How does an antibody take hold of a surface where aspartates and glutamates lie among hydrophobic side chains? The nonpolar groups are best covered, but covering a carboxylate costs it water, and something has to make up for that. This is the problem posed by our target, a chemotaxis protein from Rothia, or possibly one domain of it.

The target sequence: MSNPVDSRQTVYGIPENIAYVHSEEFAKYSPTATYLANLANGELSVLQDSASIIWSIFEDPMSLQDAIDVLCEMYEQPIETMGPQIEGFIPELLSKGLLEAR

The starting antibody Fv: VH: QVQLQQSGPRLVRPSQTLSLTCAISGDSVSRLKRVWSWIRQSPSRGLEWLGRTNYKSRWYDDYAVSVKSRITVNPDTSRNQFTLQLNSVTPEDTALYYCARSLKIVPYFIGPFEYWGQGTLVTVSS VL: QSALTQPASVSGSPGQSITISCTGTSSNIGAYDSVSWYQQHPDKAPKVLLYEVSKRRSGVSSRFSGSKSGNTASLTISGLQAEDQADYHCSSLTDSGHVVFGGGTKLTVL

Structure prediction before any mutation:
């Protein structure tokens, strides 16, 4: 058993300059996409499938550990499996300016 | 681990307010992504979702159209519970009432009702 | 009037398979993959069997399976056992995020 890295205690939230809407047009899966616009620089992004879910959970600012916990509870997945997958997405979201540390 | 314990009166007279309480252990009423609902069951109508409350920087409420004018679901963080208030009851409100918890991971999807209270049979009669 | 239509009753013999239908509209079952199924024994609260149409909760037998086609969801119980005798309820989200239930189905094991 390993302890979470201190980064899992970091609270993440969505930057104020990101506008977004979730697509419900393709009800094949839930969610299917999130459409994002960076209002500061005009960049457009689309997050699909698991990327949309992982990003969207931070609409309520929370620690990475709390986000992992709730996803594992909902989908009944081990933290050892889902935790690294979720944690591995965070640097990409930060580098694209779609997520921020609080 | 999560347990929901209901309390409240079993008899309510017509035109009065039905009030029920659901006490939570193993979780917190204000914890993010948790949704707290009231559901009732009658022989004639089966299960009927009445409404819910959840915390997301503030409290959000959502109520079934059929009862929206008469219902309030109130969270109480200090007692770690939530209540149902249904005004102006009639005999048609006689039912077995349940509280339940679900998870709301993203805005447009709510998971199943994973945890249920024990049920409270409320009779509305003079 | 329930928003979702289930047969009032179904029956089967031990070892057989049975299917319970749950029919709604494009505004509920057809809007999302949000169908859940609950088992309810007499004098007990409902217990979730399936969610997201076909996903089983922990501890639920693989004899229970779910599917959806268009606006109709189905619960199939294979290898029917006496303990499966219960009421079964379907639920779905609506396109406005509310919850609707079926009228319930009483399963009798003969």
């Amino acid at each position: 058993m390993s302890n979470p890295v201190d980064s899992r205690q970091t609270v993440y939230g969505i930057p104020e300059n990101i506008a977004y809407v979730h697509s419900e047009e393709f009800a094949k899966y839930s969610p299917t996409a999130t459409y994002l616009a960076n209002l500061a620089n005009g960049e457009l992004s689309v997050l699909q499938d698991s990327a949309s879910i992982i990003w969207s959970i931070f609409e309520d600012p929370m620690s990475l550990q709390d986000a992992i916990d709730v996803l594992c509870e909902m989908y009944e997945q081990p933290i050892e499996t889902m935790g690294p997958q979720i944690e591995g997405f965070i640097p990409e979201l930060l580098s694209k300016g779609l997520l921020e540390a609080r | 681990q999560v347990q929901l314990q209901q309390s409240g009166p079993r008899l309510v007279r017509p035109s009065q307010t039905l009030s029920l309480t659901c006490a939570i252990s193993g979780d917190s009423v204000s914890r993010l992504k948790r949704v707290w609902s009231w559901i009732r069951q009658s022989p004639s109508r089966g299960l009927e979702w009445l409404g819910r409350t959840n915390y997301k920087s503030r409290w959000y409420d959502d109520y079934a159209v059929s009862v929206k004018s008469r219902i309030t679901v109130n969270p109480d963080t200090s007692r770690n519970q939530f209540t149902l208030q249904l005004n102006s009851v009639t005999p048609e409100d006689t039912a077995l009432y349940y509280c339940a918890r679900s998870l709301k991971i993203v805005p447009y999807f709510i998971g199943p009702f994973e945890y249920w209270g024990q049920g409270t049979l409320v009779t509305v009669s003079s | 009037q329930s928003a979702l239509t289930q047969p009032a009753s179904v029956s089967g013999s031990p070892g057989q398979s049975i299917t319970i239908s749950c029919t709604g509209t494009s505004s509920n079952i057809g809007a999302y993959d949000s169908v859940s199924w609950y088992q309810q024994h007499p004098d007990k609260a409902p217990k979730v069997l399936l969610y997201e149409v076909s996903k089983r909760r922990s501890g639920v037998s693989s004899r229970f399976s779910g599917s959806k086609s268009g606006n109709t969801a189905s619960l199939t119980i294979s290898g029917l056992q006496a303990e499966d005798q219960a009421d079964y309820h379907c639920s779905s989200l609506t396109d406005s995020g509310h919850v609707v239930f079926g009228g319930g189905t009483k399963l009798t094991v003969l």

Every complex here is a model, and every binding outcome is predicted from those models rather than measured. Binder residues carry HC for the heavy chain or LC for the light chain, and unprefixed residues belong to the target. Numbering runs sequentially along each chain.

At the start, HC Lys33 pairs with Asp60, the third heavy-chain loop lies across Ile53, Val70 and Met74, and LC Arg57 reaches Glu76. We compare each variant with the baseline, the best design so far.

## HC G111N

We begin with HC G111N, and predicted binding is about unchanged. Glycine in the third heavy-chain loop only grazes Met74, and asparagine does no more. Nearby contacts come and go, with HC Ile105 gaining Ile57 and LC Tyr51 losing Met74. We keep the starting design.

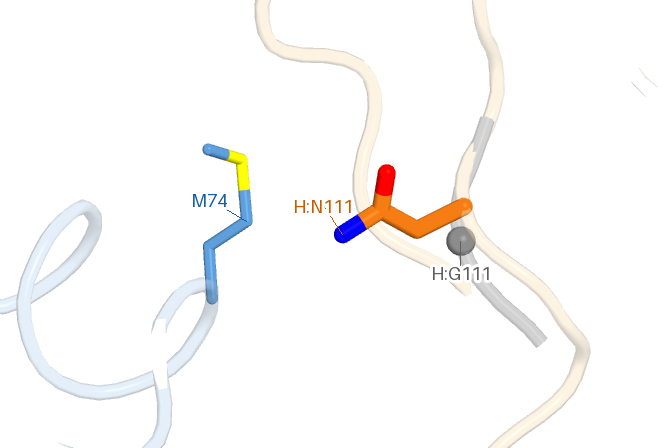
HC G111N beside target Met74, with the old side chain in gray, the new one in orange and the target in blue. Here and below, any dashes link polar atoms that lie close in one sampled model; the text counts only contacts that most of the models share.

## HC L103H

HC L103H, in the same loop, is expected to bind about as well as the baseline. Leucine rests against Val70, Glu73 and Met74, while histidine keeps only the last two. New contacts from neighboring loop residues may compensate. The leucine stays.

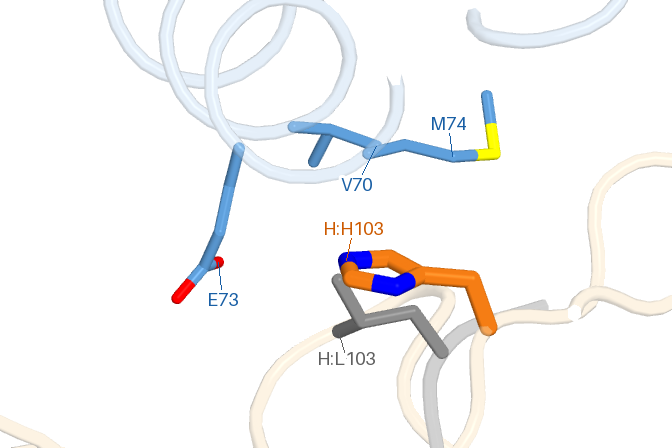
HC L103H with target Val70, Glu73 and Met74.

## LC Y32F

For LC Y32F, the predicted effect is neutral. Without its hydroxyl, this ring in the first light-chain loop still lies against Glu24 and also meets Ala27. The hydroxyl seems dispensable, but the baseline stands.

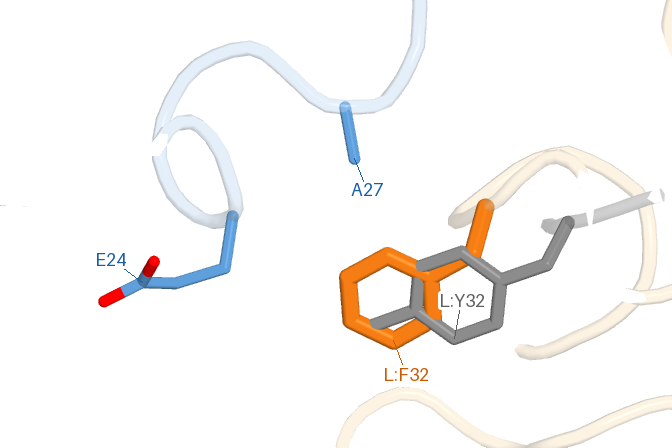
LC Y32F near target Glu24 and Ala27.

## LC A31I and R57H

Combining LC A31I with LC R57H gives a predicted loss. Alanine only brushes Ala27, whereas isoleucine settles against Lys28. In the second light-chain loop, histidine hydrogen-bonds to Glu76 but lacks arginine's salt bridge there and its hydrogen bond to the Met74 backbone. A shorter, mostly neutral side chain is a plausible cause, though we cannot separate the two substitutions. Neither is kept.

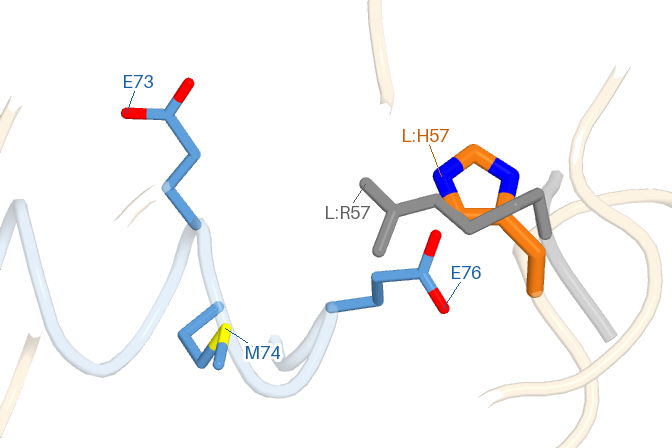
LC R57H with target Glu73, Met74 and Glu76.

## HC K56R and P107R

The variant with HC K56R and HC P107R is predicted to bind better. In the second heavy-chain loop, lysine simply touches Asp60, while arginine adds a salt bridge, perhaps because its broad guanidinium group meets the carboxylate more readily. At HC position 107, proline's contacts with His22 and Glu59 disappear, and arginine finds no steady partner. The bridge is a tempting explanation, but the credit belongs to the pair. Both enter the baseline.

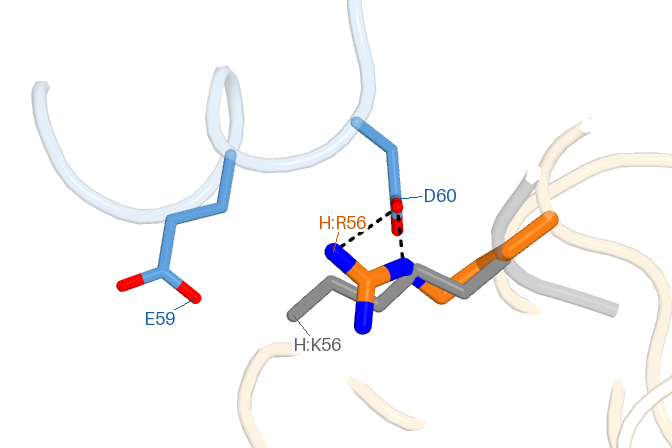
HC K56R beside target Glu59 and Asp60.

## HC Y108L

HC Y108L leaves predicted binding much as it is. Tyrosine hydrogen-bonds to His22 and lies against both His22 and Glu24; leucine retains only Glu24. New light-chain contacts with Tyr75 may offset that. We keep the tyrosine.

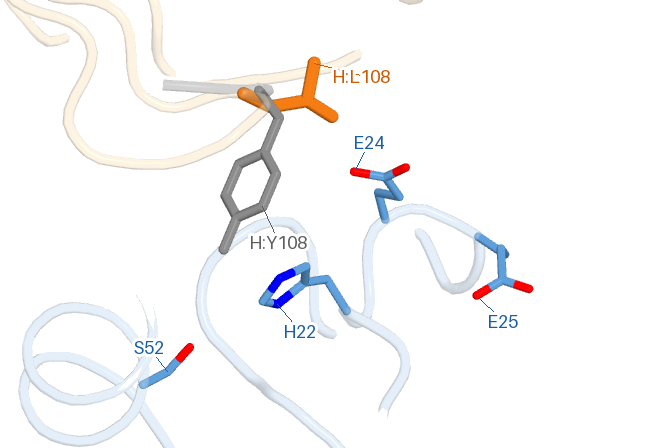
HC Y108L with target His22, Glu24, Glu25 and Ser52.

## LC Y32F revisited

On the current baseline, LC Y32F again brings no predicted gain or loss. Either ring rests on Glu24. Although LC Tyr51 and LC Glu52 pick up contacts with Tyr75, the substitution is not carried forward.

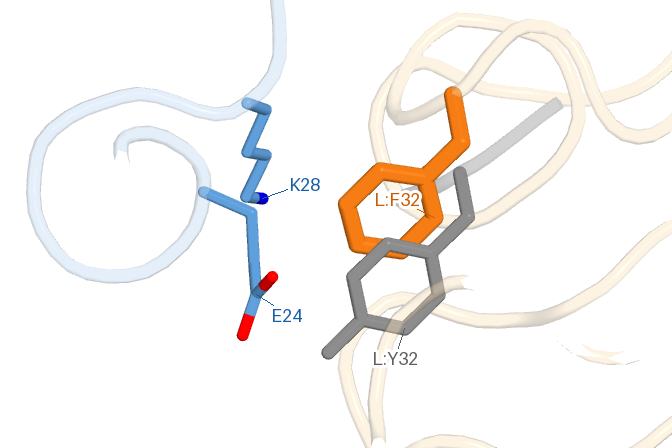
LC Y32F near target Glu24 and Lys28.

## HC E114R

HC E114R reverses a charge, and the predicted effect is positive. Glutamate, at the end of the third heavy-chain loop, sits close to the similarly charged Glu73. Arginine lies against Glu73, hydrogen-bonds to its backbone and forms a salt bridge with Glu76. Turning repulsion into attraction probably outweighs the contacts lost elsewhere, including the bridge from HC Arg34 to Glu73. This becomes the baseline.

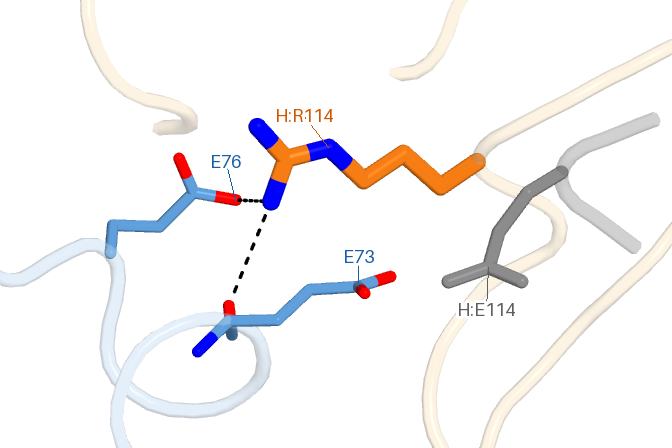
HC E114R with target Glu73 and Glu76.

## HC K33R and G111E

With HC K33R and HC G111E, the Fv is expected to be a weaker binder. In the first heavy-chain loop, arginine preserves lysine's Asp60 bridge and Ile57 backbone hydrogen bond, adds one to the Ser56 backbone, and loses Met62. Glutamate, like glycine, scarcely reaches Met74. Arginine may fit less well, or another acid may be unwelcome near this acidic surface; the contacts do not settle it. We drop both.

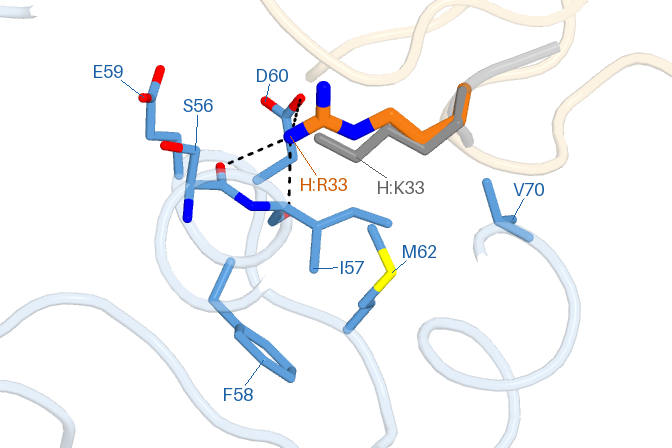
HC K33R among target residues including Ser56, Ile57, Asp60, Met62 and Val70.

## LC G30F

LC G30F is about level with the baseline by the score. This position hydrogen-bonds to Tyr29 through its own backbone, which either residue can supply. The ring adds no contact, and glycine remains.

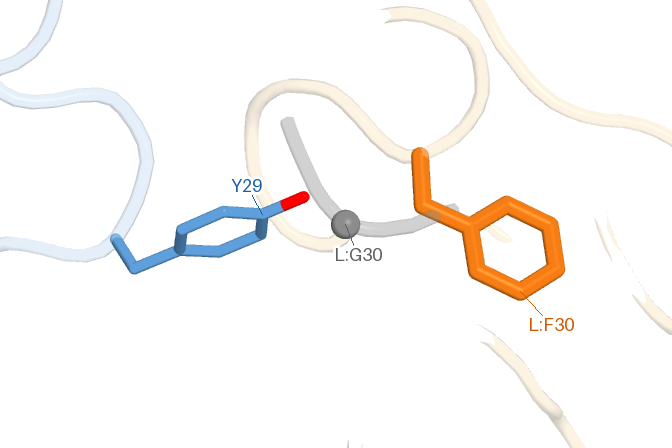
LC G30F beside target Tyr29.

## HC F109K

HC F109K yields a predicted gain. Phenylalanine in the third heavy-chain loop touches Ile53 and Met74, while lysine keeps only Ile53. Elsewhere, LC Glu52 gains a hydrogen bond to Tyr75. Lysine's methylenes may supply enough nonpolar contact while its charge suits the acidic surroundings, but it makes no salt bridge, so that explanation is tentative. It joins the baseline.

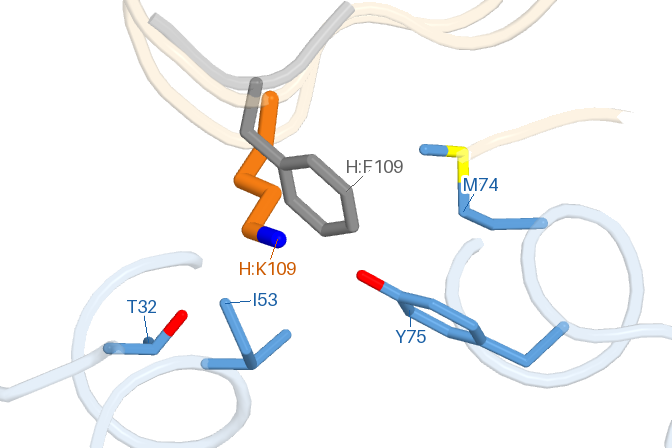
HC F109K with target Thr32, Ile53, Met74 and Tyr75.

## LC K55R

Predicted binding holds steady with LC K55R. Lysine in the second light-chain loop just skims Tyr75, and arginine makes fuller contact, but LC Tyr51 comes away from Glu76. The two changes may cancel, and we retain lysine.

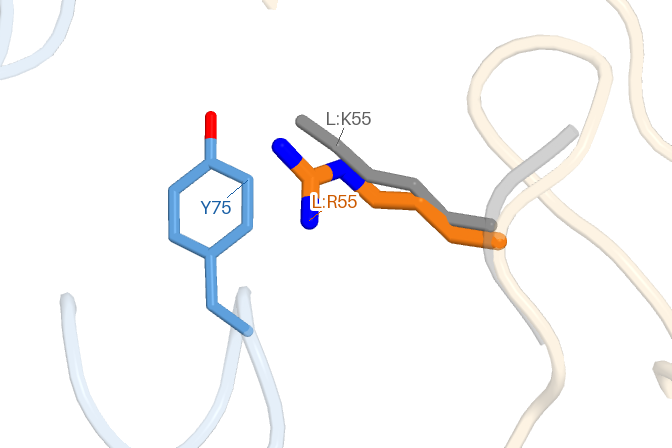
LC K55R next to target Tyr75.

## HC R34M and R107W

Together, HC R34M and HC R107W have a neutral predicted effect. Methionine, like the arginine it replaces, stays at the fringe near Val70. Tryptophan lies against Glu24 and Glu25, where arginine only brushes Glu25. Meanwhile, HC Arg31 trades bridges with Asp66 and Asp69 for one with Glu73. Contacts are redistributed without evident benefit, and neither substitution is kept.

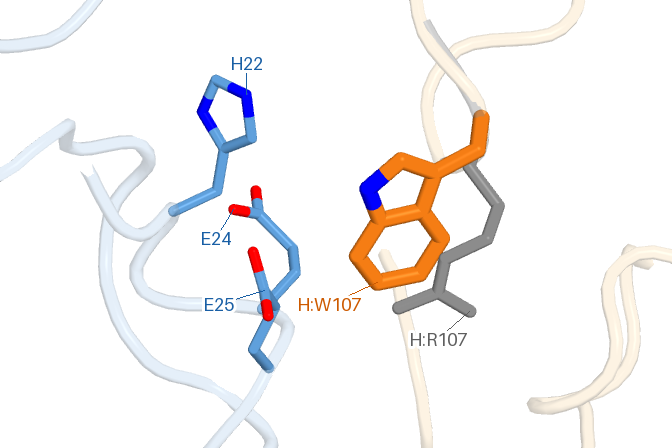
HC R107W with target His22, Glu24 and Glu25.

## HC K33L

The HC K33L variant is predicted to bind worse. Leucine still touches Ile57, Met62 and Val70, but cannot reproduce lysine's salt bridge to Asp60 or its hydrogen bond to the Ile57 backbone. Because this substitution comes alone, it suggests that nonpolar contact is not enough here and that the amino group matters. Lysine stays.

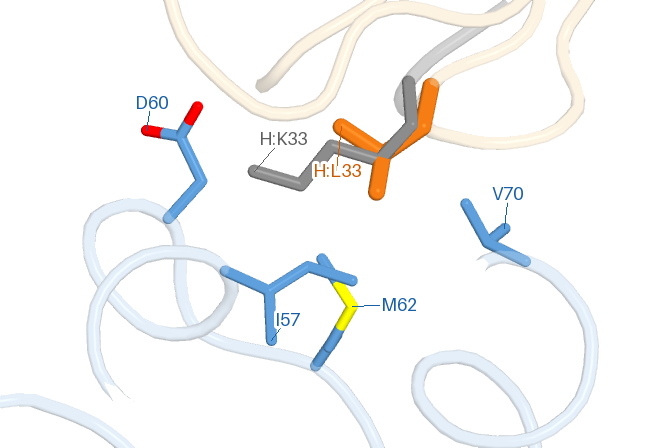
HC K33L among target Ile57, Asp60, Met62 and Val70.

## LC D33Y

LC D33Y makes little difference to predicted binding. Neither side chain has a lasting contact with the target, so removing an acid apparently does not help everywhere. The baseline is unchanged.

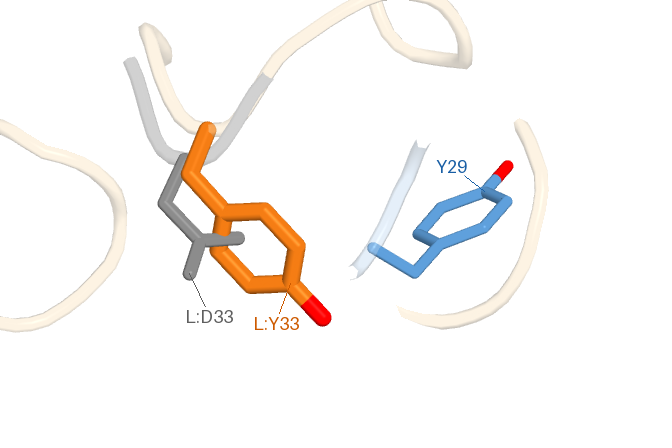
LC D33Y shown with target Tyr29.

## HC R34K

With HC R34K, the Fv is expected to be a comparable binder. Arginine has only a glancing contact with Val70, and lysine has no steady one, which suggests a peripheral role in this baseline. We keep arginine.

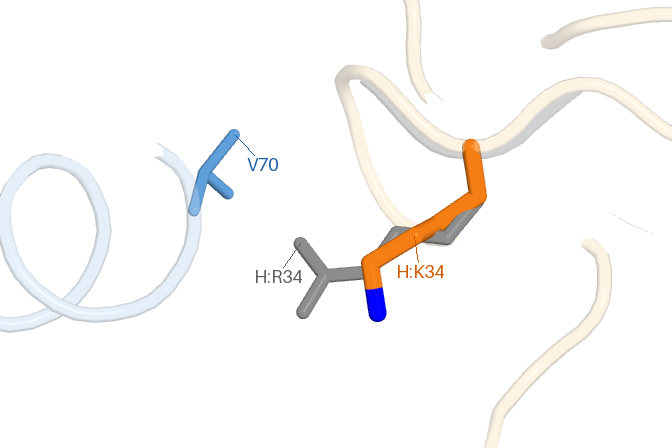
HC R34K shown with target Val70.

## LC Y32L and K55R

Pairing LC Y32L with LC K55R produces a near tie by the score. Leucine takes over tyrosine's contact with Glu24, and arginine again engages Tyr75 more fully than lysine. Hydrogen bonds from HC Tyr108 to His22 and from LC Glu52 to Tyr75 are lost, perhaps offsetting that contact. Neither substitution is adopted.

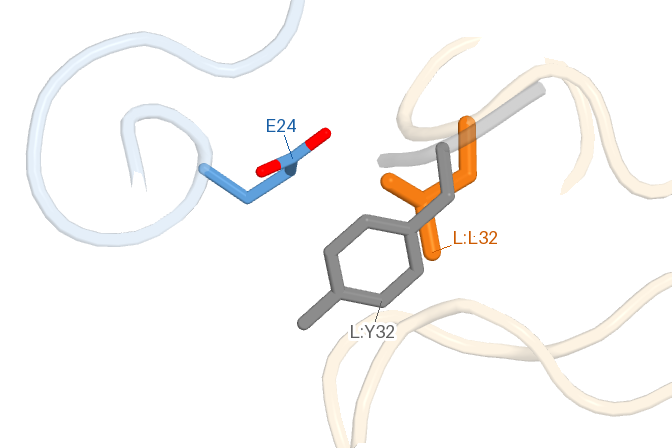
LC Y32L beside target Glu24.

## What this target wants

The best design carries HC K56R, P107R, F109K and E114R with the original light chain, and it is predicted to bind far better than the start.

Its sequence: VH: QVQLQQSGPRLVRPSQTLSLTCAISGDSVSRLKRVWSWIRQSPSRGLEWLGRTNYRSRWYDDYAVSVKSRITVNPDTSRNQFTLQLNSVTPEDTALYYCARSLKIVRYKIGPFRYWGQGTLVTVSS VL: QSALTQPASVSGSPGQSITISCTGTSSNIGAYDSVSWYQQHPDKAPKVLLYEVSKRRSGVSSRFSGSKSGNTASLTISGLQAEDQADYHCSSLTDSGHVVFGGGTKLTVL

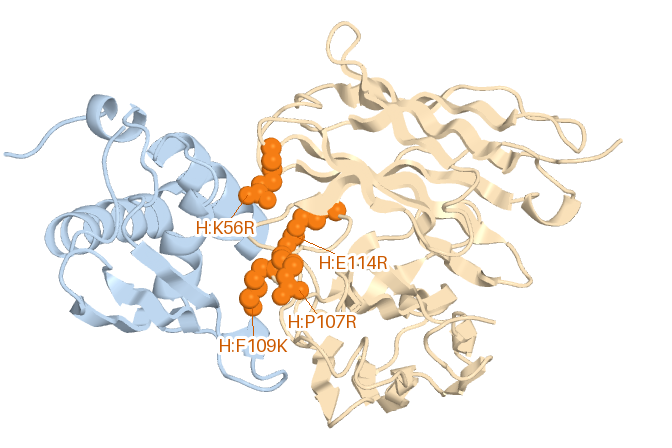
The final complex, with the target in pale blue, the binder in pale orange and the side chains that differ from the start as orange spheres.

The predictions favor positive side chains placed where they can reach the target's acids. Around Asp60, that means lysine at HC 33 and arginine at HC 56, the latter tested only alongside HC P107R. Near Glu73 and Glu76, it means arginine at HC 114. In the final model, HC Arg31 also bridges to Asp66 and Asp69, and HC Arg101 to Glu73, though neither position is varied here.

Among these charges, HC Leu103 and HC Ile105 cover Met74, with the isoleucine also reaching Ile57. At HC 109, against Ile53, the predictions prefer lysine to phenylalanine. The edge near Glu24 looks more tolerant, accepting leucine for tyrosine at HC 108 and phenylalanine for tyrosine at LC 32.

The predictions argue against an acid at HC 114 and a purely nonpolar replacement such as leucine at HC 33. They also disfavor two pairs, HC K33R with G111E and LC A31I with R57H, and show no benefit from adding aromatic bulk at the margins. What they favor is a covered hydrophobic patch, with long basic side chains meeting the carboxylates and backbone carbonyls around it.